The difficulty with this site was its mixed chemistry. It lay on a putative bacterial tRNA (cytidine(34)-2'-O)-methyltransferase, where strands, loops and a short stretch of helix put hydrophobic side chains beside charges of both signs. A binder had to cover the greasy parts without stranding polar groups away from water. The structures and effects described here all came from computation, and none was checked at the bench.

The target sequence, which may be one domain of the protein, was: MLKVVLYQPEIPQNAGNIARTCAAAGLELHLVRPLGFQWASPKLRRAGLDYWSELHYTLHDSWEAFLARLPDSAQVWAFSSKVSTRYSQVRYGPEDYLLFGPESRGLPQAVLERFPAVTIPMPGRGGRSLNLAVAVGIGVYEALRQLEFQVR

The starting binder was a 125-residue nanobody: QVQLVESGGGVVQTGDSLMLSCTVSGHPFSVIIMGWFRQTPRKQREFVAAINPTGSRTIYGNSVKGRFTVSRDNAKNMVYLRMNSLKPEDTAVYFCAVKERGPFLKRSEDAYEYWGQGTQVTVSS

Predicted starting complex, target first:
Amino acid sequence: MLKVVLYQPEIPQNAGNIARTCAAAGLELHLVRPLGFQWASPKLRRAGLDYWSELHYTLHDSWEAFLARLPDSAQVWAFSSKVSTRYSQVRYGPEDYLLFGPESRGLPQAVLERFPAVTIPMPGRGGRSLNLAVAVGIGVYEALRQLEFQVR
Amino acid sequence: QVQLVESGGGVVQTGDSLMLSCTVSGHPFSVIIMGWFRQTPRKQREFVAAINPTGSRTIYGNSVKGRFTVSRDNAKNMVYLRMNSLKPEDTAVYFCAVKERGPFLKRSEDAYEYWGQGTQVTVSS
């Protein structure tokens, strides 16, 4: 099962929308504390609506707690605008972790140094980053496309 | 198709330095672990060094630690092995290898999926 990892997410609506994507796509969701919102937030519940009961999710107390549970064989793909390897140029496996940073600052350098990193190209001229839930959707569905939409 | 090409081998004297390089094509270089191994006719393939995708972490075989340095230049798709204070015991065919998956550096040759053809290093006494 593919896994989405949110590093210290800040906005409950994004987390809720990502939960909907993970439930629809048959993915696990991992949230790494600290969060920028309360877990029981009404905004989080409304954004996720009926999907929370169907979702396989885990709250990790810290980045270190997440790393301690990470299998030795795990492949992690860090998504960042700070690198040049395109998200579509790598081969995704059915047990891979797709890692995304907080909305305001992205993944810290120490995380990007540990894991292979990929970018979603933005050919437009605006210079703005993608919304987190949109970036997750793009990354998840490229991985699913390569796996021929066959998740287990 | 992943292809690895080693270069920089040759004949040198005891105490000399030599730098090997390896180019990788057919896979995004910046996301793979690279390893160096060596083979003599009488021995199993021996682990020499490995380096993570960013170059921030390295490990070495006990027989080369302190004398050899592995490095990479992701802009050039190159991995290097600088060999200092060479000894006759360093005479071998040197191979670069790719570990495509997982975050951890491995010493075992079976963790590496793709291999170069090798380059000969000969150290005269």

Numbering runs sequentially along each chain and follows no antibody scheme. In the starting model, the binder's CDR1 lay against the target's Trp77, Thr85, Gln89, Val90 and Pro116. CDR2 faced the helical residues Glu113 and Arg114, while CDR3 reached Asp72, Gln75, Arg91, Asp96 and Phe115. A script chose the substitutions, and each round was built on and compared with the working design, meaning the best one so far.

## Round 1: V31N and G102L

Together, V31N in CDR1 and G102L in CDR3 ranked far worse, and the variant could not be placed reliably on the target. The binder's Val31 had nestled among the target's Trp77, Thr85, Val90 and Pro116, a largely nonpolar setting that would probably repay an amide poorly for its lost water. Gly102 had hydrogen bonded through its backbone to the target's Gln75, where leucine might have been too bulky. Either substitution could have been responsible, and neither was kept.

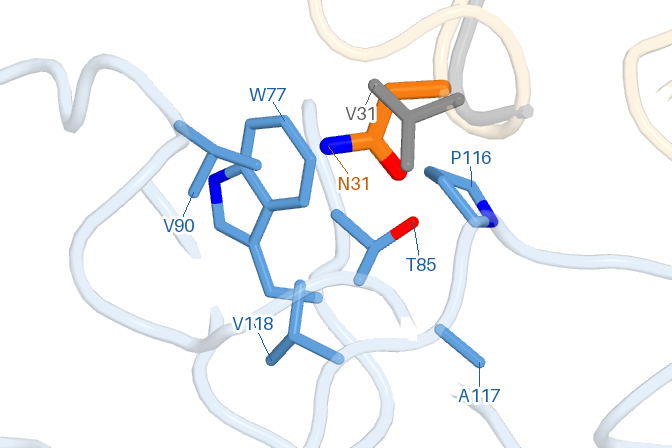
V31N laid onto the earlier design's pose near target Trp77, Thr85, Val90 and Pro116, with the old side chain gray, the new one orange and target residues blue. Dashes in these pictures mark polar contacts in a single prediction; the description keeps to bonds found in a majority of the models.

## Round 2: T54R

T54R in CDR2 was predicted to improve binding. The binder's Thr54 had touched the target's Glu113 and hydrogen bonded to its backbone. Arginine kept the contact but not the bond. Nearby, the binder's Ser56 came to rest against Glu113, while its Gly102 lost the bond to target Gln75. A long, positive side chain plausibly suited the acidic neighbor, although no salt bridge appeared. Arg54 joined the working design.

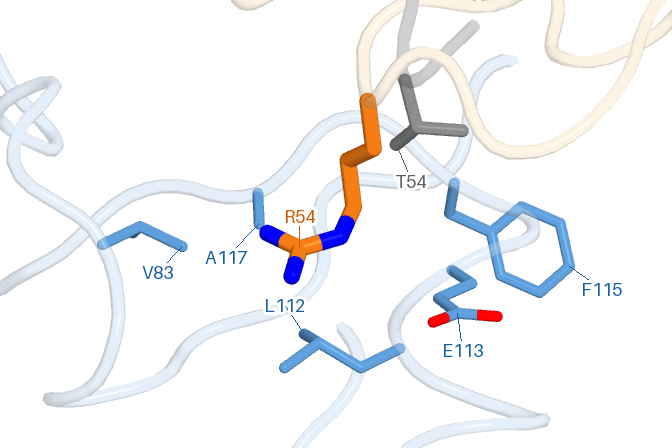
T54R with target Val83, Leu112, Glu113, Phe115 and Ala117.

## Round 3: S30Y

S30Y in CDR1 was predicted to be very harmful. The binder's Ser30 had formed a hydrogen bond with the target's Thr85, and with tyrosine there the modelling gave no trustworthy complex. Tyrosine also has a hydroxyl, but holds it much farther from the backbone on a rigid ring, so it probably could not reproduce that close pairing. Serine stayed.

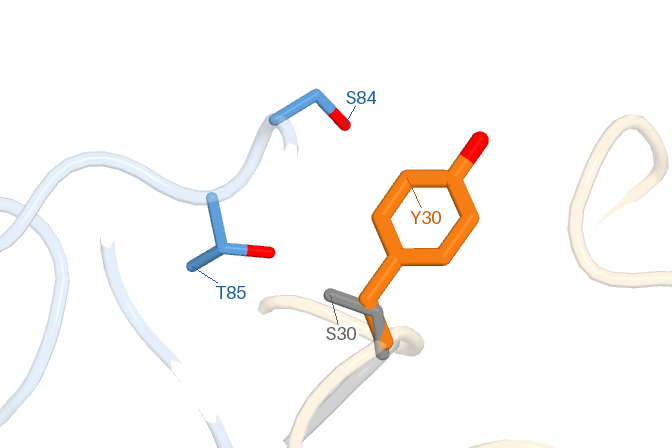
S30Y beside target Ser84 and Thr85.

## Round 4: S56A and F104W

With S56A in CDR2 and F104W in CDR3, the design ranked far better. The binder's Ser56 had been hydrogen bonded to the backbone of target Glu113, and alanine gave up that bond while still leaning on the residue. At binder position 104, phenylalanine had rested against the target's Asp72, and the larger indole reached Leu70 as well. Extra nonpolar contact may have helped, as may removing a hydroxyl that was costly to dehydrate, but the shares could not be separated. Both substitutions were carried forward.

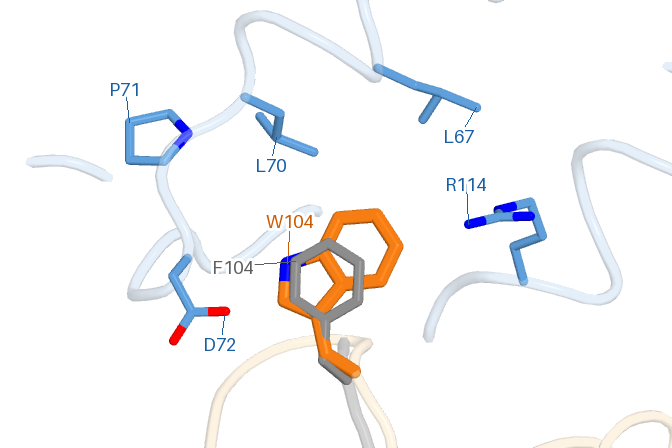
F104W among target Leu67, Leu70, Pro71, Asp72 and Arg114.

## Round 5: P53R

P53R in CDR2 was predicted to weaken binding greatly. The binder's Pro53 had sat against the target's Pro116. Arginine kept that contact and added a hydrogen bond to the backbone of target Arg114, and CDR3 gained contacts along target Ser73, Ala74 and Gln75.

There were losses too. The binder's Val31 left target Val90, its Asn52 lost a bond to the backbone of target Glu113, and its Ala56 slipped off that same residue. Replacing a compact, rigid proline may have shifted the loops, trading useful contacts for less valuable ones. The working design kept Pro53.

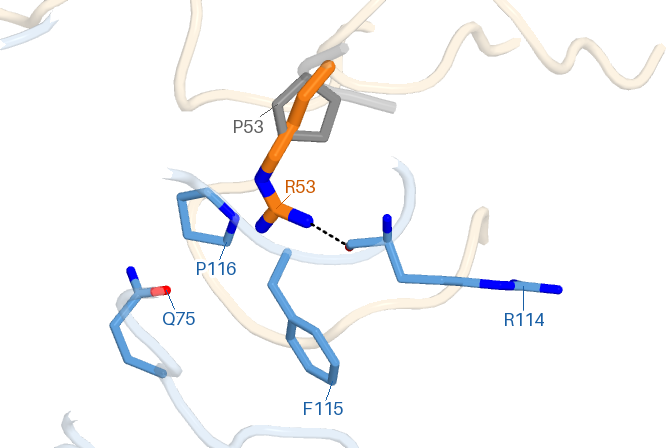
P53R with target Gln75, Arg114, Phe115 and Pro116.

## Round 6: R101Y, G102A and K106R

The CDR3 trio R101Y, G102A and K106R ranked far worse, leaving no dependable binding geometry. The binder's Arg101 had lain against target Gln75 and formed a salt bridge with Asp96, which neutral tyrosine could not replace. Gly102 had only grazed the target's Ala74 and Gln75, and Lys106 had paired with its Asp72. Arginine at 106 preserved the charge, making the other substitutions likelier suspects, though this round could not tell. All were discarded.

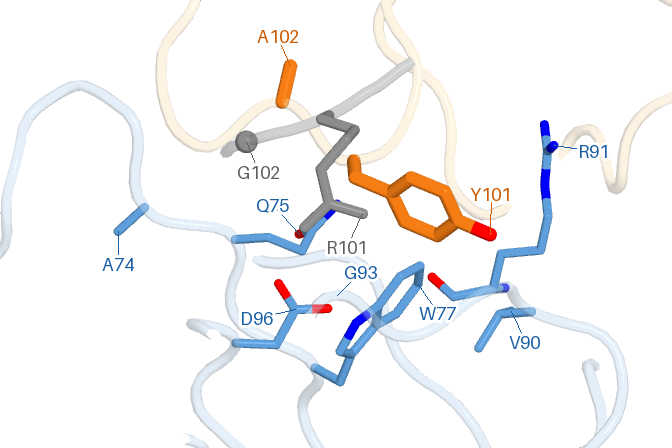
R101Y and G102A laid onto the earlier design's pose, near target Ala74, Gln75, Arg91 and Asp96.

## Round 7: N52S and R54S

Combining N52S and R54S in CDR2 was predicted to impair binding severely. The binder's Asn52 had hydrogen bonded to the backbone of target Glu113, which the shorter serine hardly reached. Ser54 made its own bond to that backbone in place of arginine's contact, and the binder's Gly102 regained its bond to target Gln75. Those gains evidently did not compensate, perhaps because the loop had lost both reach and positive charge. The working design was unchanged.

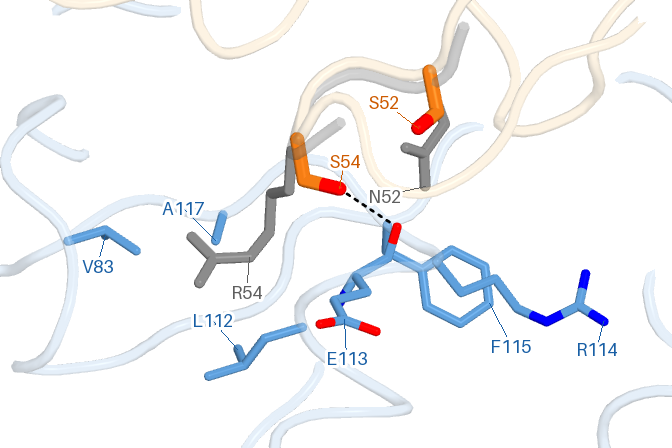
N52S and R54S near target Leu112, Glu113, Arg114 and Phe115.

## Round 8: R57T and R101K

R57T in CDR2 plus R101K in CDR3 ranked far worse, and no credible complex emerged. The binder's Arg57 had rested against the target's Arg114, so threonine should have relieved a repulsion between like charges. Lysine at 101 kept the charge that had paired with target Asp96, but lacked arginine's reach and flat, hydrogen-bonding guanidinium. That suggested charge alone might be insufficient at 101, although threonine could not be cleared. Neither was adopted.

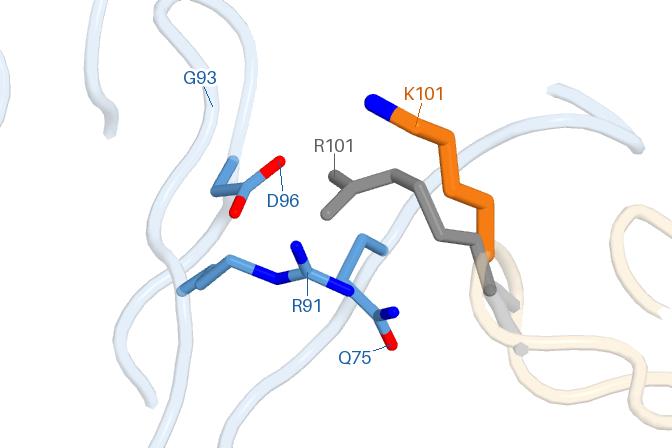
R101K with target Gln75, Arg91, Gly93 and Asp96.

## Round 9: P28I and P103A

The pairing of P28I in CDR1 with P103A in CDR3 was predicted to strengthen binding. The binder's Pro28 had lain against target Gln89, whereas isoleucine only brushed Gln89 and Thr85. Ala103 preserved proline's contact with the target's Phe115 and added a backbone-to-backbone hydrogen bond with its Ala74.

On either side, the binder's Gly102 bonded to target Gln75 and its Trp104 to the backbone of target Pro71, while Val31 in CDR1 lost touch with target Thr85. Alanine has the backbone NH that proline lacks, so a better seated CDR3 was a reasonable explanation, though P103A was never tried alone. Both substitutions entered the working design.

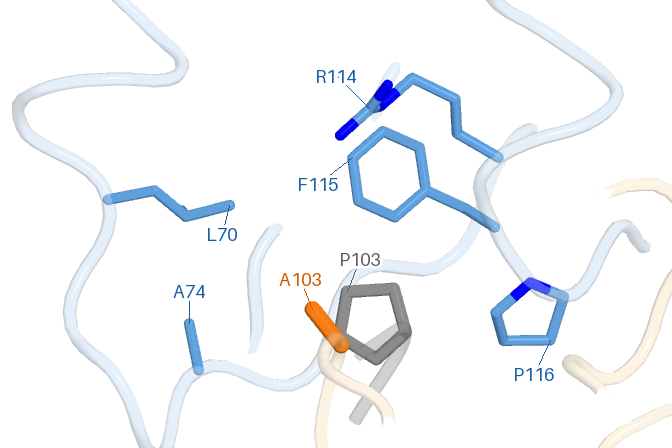
P103A with target Leu70, Ala74, Phe115 and Pro116.

## Round 10: G102R

On its own, G102R in CDR3 ranked far worse. The binder's Gly102 had been hydrogen bonded through its backbone to target Gln75, and the arginine variant found no convincing placement. The same had happened in the combinations carrying leucine or alanine here. The loop probably either ran too close to the target to fit a side chain or needed a backbone shape that glycine adopts most easily. Glycine was retained.

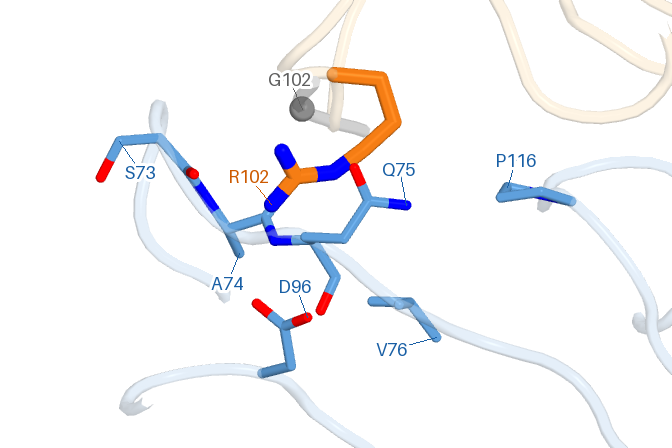
G102R laid onto the earlier design's pose, near target Ser73, Ala74, Gln75 and Asp96.

## Round 11: I28S and S30L

A large predicted weakening of binding followed I28S and S30L in CDR1. The binder's Ile28 had lightly touched target Thr85 and Gln89, and serine made no lasting contact. Leu30 merely skimmed the target's Ser84 and Thr85, without the hydrogen bond Ser30 had made to Thr85. The result fitted a preference for a small polar residue at 30, though shrinking residue 28 may have contributed. The pair was dropped.

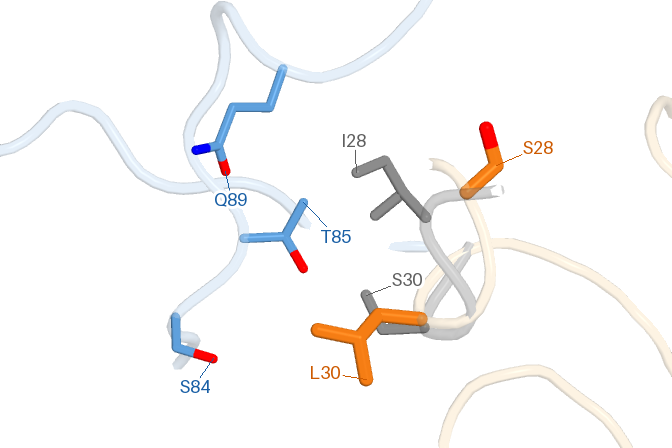
I28S and S30L beside target Ser84, Thr85 and Gln89.

## Round 12: E100Q

E100Q in CDR3 was predicted to be harmless, ranking about level with the working design. The binder's glutamate and its neutral replacement both made only glancing contact with target Gln75, so the negative charge seemed to matter little in this design. With nothing gained, Glu100 stayed.

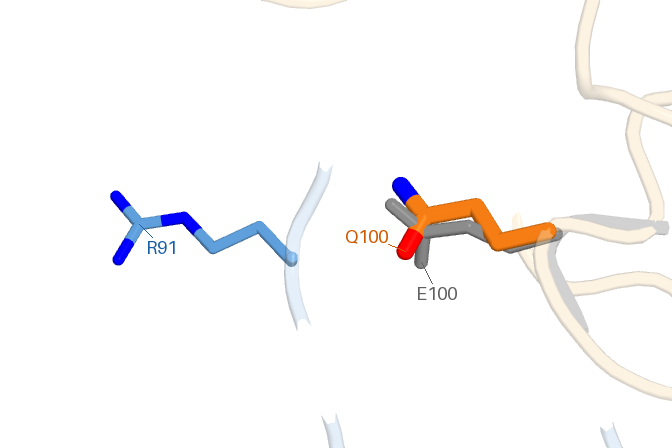
E100Q near target Arg91.

## Round 13: R101D

R101D in CDR3 was predicted to do great harm to binding, and the complex could no longer be modelled with confidence. The binder's Arg101 had lain along target Gln75, hydrogen bonded to the backbone of Arg91 and formed a salt bridge with Asp96. Aspartate was shorter, could not donate that hydrogen bond and would bring a negative charge toward Asp96. This single substitution supported what the tyrosine and lysine combinations had only suggested, that the site favored arginine. Arg101 remained.

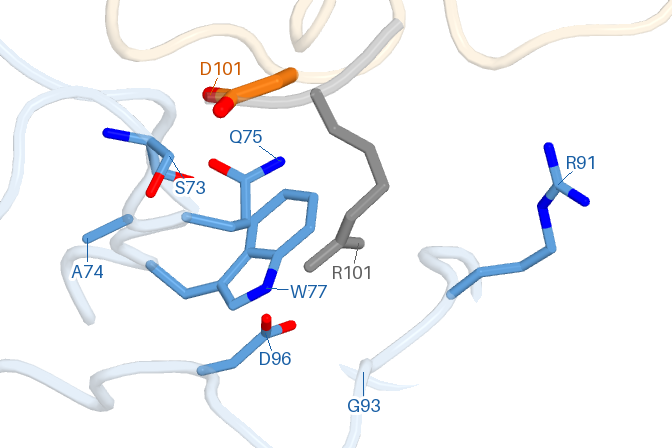
R101D with target Gln75, Trp77, Arg91 and Asp96.

## Round 14: S30G and R57A

S30G in CDR1 with R57A in CDR2 ranked worse. Neither new residue kept a persistent contact with the target. Glycine forfeited the bond from the binder's Ser30 to target Thr85, while alanine removed both the repulsion and the contact between the binder's Arg57 and target Arg114. Any electrostatic relief was apparently outweighed by what was lost, and the working design stood.

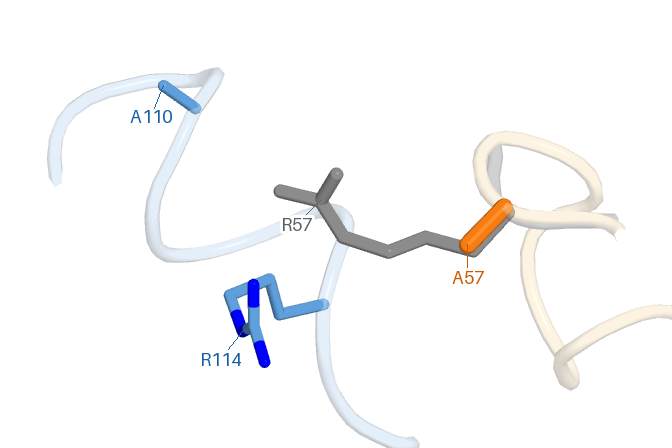
R57A near target Ala110 and Arg114.

## Round 15: R54N

R54N in CDR2 was predicted to impair binding. Like the binder's Arg54, asparagine rested against target Glu113, and it added a hydrogen bond to the backbone of target Leu112. The contacts alone therefore did not explain the decline. Threonine and serine had also made backbone bonds from this position in designs ranking below their arginine counterparts, which suggested that length or positive charge mattered more. Arg54 was kept.

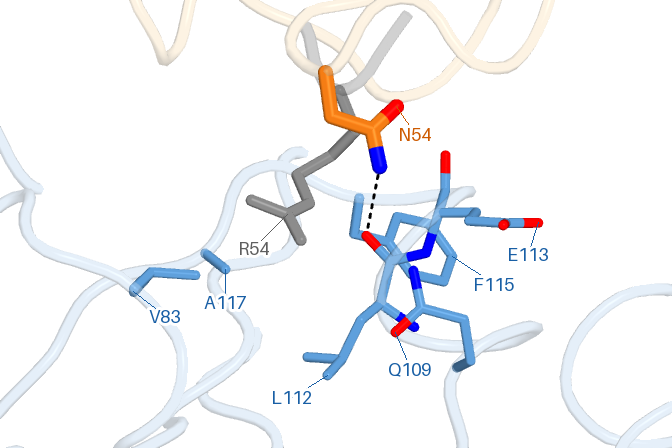
R54N with target Val83, Leu112, Glu113 and Ala117.

## Round 16: E100W and W104N

The variant carrying E100W and W104N in CDR3 ranked far worse. At binder position 100, tryptophan lay against target Arg91, where glutamate had only brushed Gln75. At 104, asparagine hydrogen bonded to target Asp72 but surrendered the indole's contact with Leu70 and its bond to the backbone of Pro71. The binder's Arg54 also lost contact with target Glu113. Losing the aromatic surface at 104 was a plausible cause, but so was disruption from the bulky Trp100. Neither substitution survived.

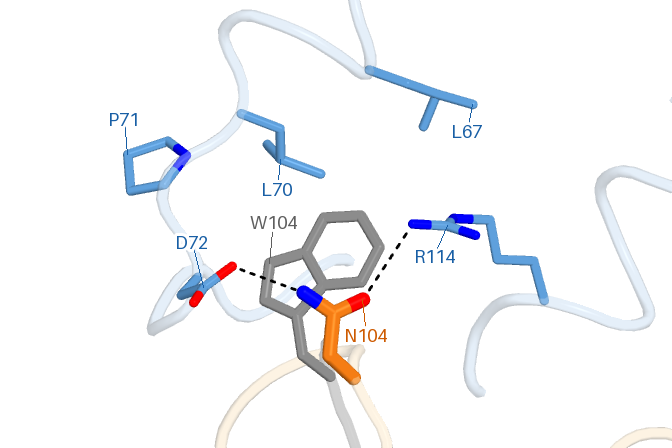
W104N among target Leu67, Leu70, Pro71 and Asp72.

## Round 17: R57I, W104F and A111S

R57I in CDR2, with W104F and A111S in CDR3, was predicted to be helpful. The binder's Ile57 kept the contact with target Arg114 without arginine's like charge, which may have been an advantage. Phe104 lost the bond to the backbone of target Pro71 but still covered Leu70 and Asp72, so tryptophan was not required for those contacts. Binder residue 111 had no sustained contact as either alanine or serine. No substitution could be credited individually, and all were carried forward.

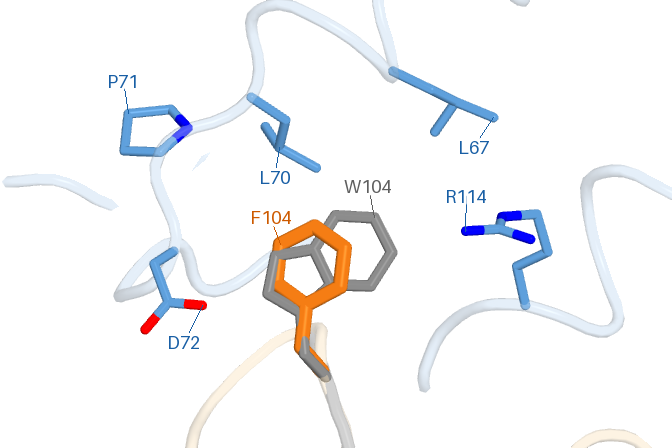
W104F with target Leu67, Leu70, Pro71 and Asp72.

## The resulting design and the target's preferences

The design from round 17 was the best overall. It ranked far better than the start and had a confidently predicted interface. Its net substitutions were P28I, T54R, S56A, R57I, P103A and A111S, with position 104 back at phenylalanine.

Its sequence was: QVQLVESGGGVVQTGDSLMLSCTVSGHIFSVIIMGWFRQTPRKQREFVAAINPRGAITIYGNSVKGRFTVSRDNAKNMVYLRMNSLKPEDTAVYFCAVKERGAFLKRSEDSYEYWGQGTQVTVSS

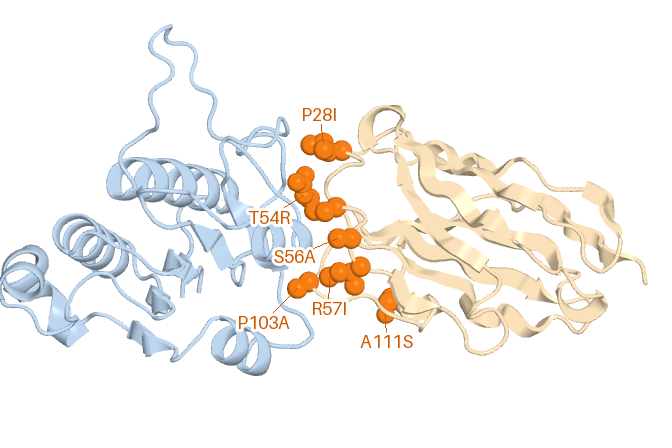
The whole final complex, with the target pale blue, the binder pale orange and side chains that differ from the start as orange spheres.

In CDR3, the predictions favored arginine at 101, reaching target Asp96 and the backbone of Arg91, followed by glycine at 102 against target Gln75. Alanine at 103 allowed a backbone bond to target Ala74, and an aromatic ring at 104 covered target Leu70 and Asp72. The binder's Lys106 formed a salt bridge with target Asp72. Its Glu100 ended up paired with target Arg91, although glutamine had been tolerated earlier.

In CDR1, the models favored a small hydrogen-bonding serine at 30 for target Thr85, and retained a compact hydrophobic valine at 31 for target Trp77, Val90 and Pro116. In CDR2, they favored proline at 53 against target Pro116 and a long, positive arginine at 54 beside Glu113. Support for Asn52 bonding to the target backbone, and for nonpolar residues at 28, 56 and 57, was less direct because those positions only changed in combinations.

The predictions argued most clearly against a large ring at 30, arginine at 53 or 102, and a negative charge at 101, and probably against any side chain at 102. They also gave no reason to trade away a well-fitted contact merely for a new hydrogen bond, since several variants gained one and still ranked worse.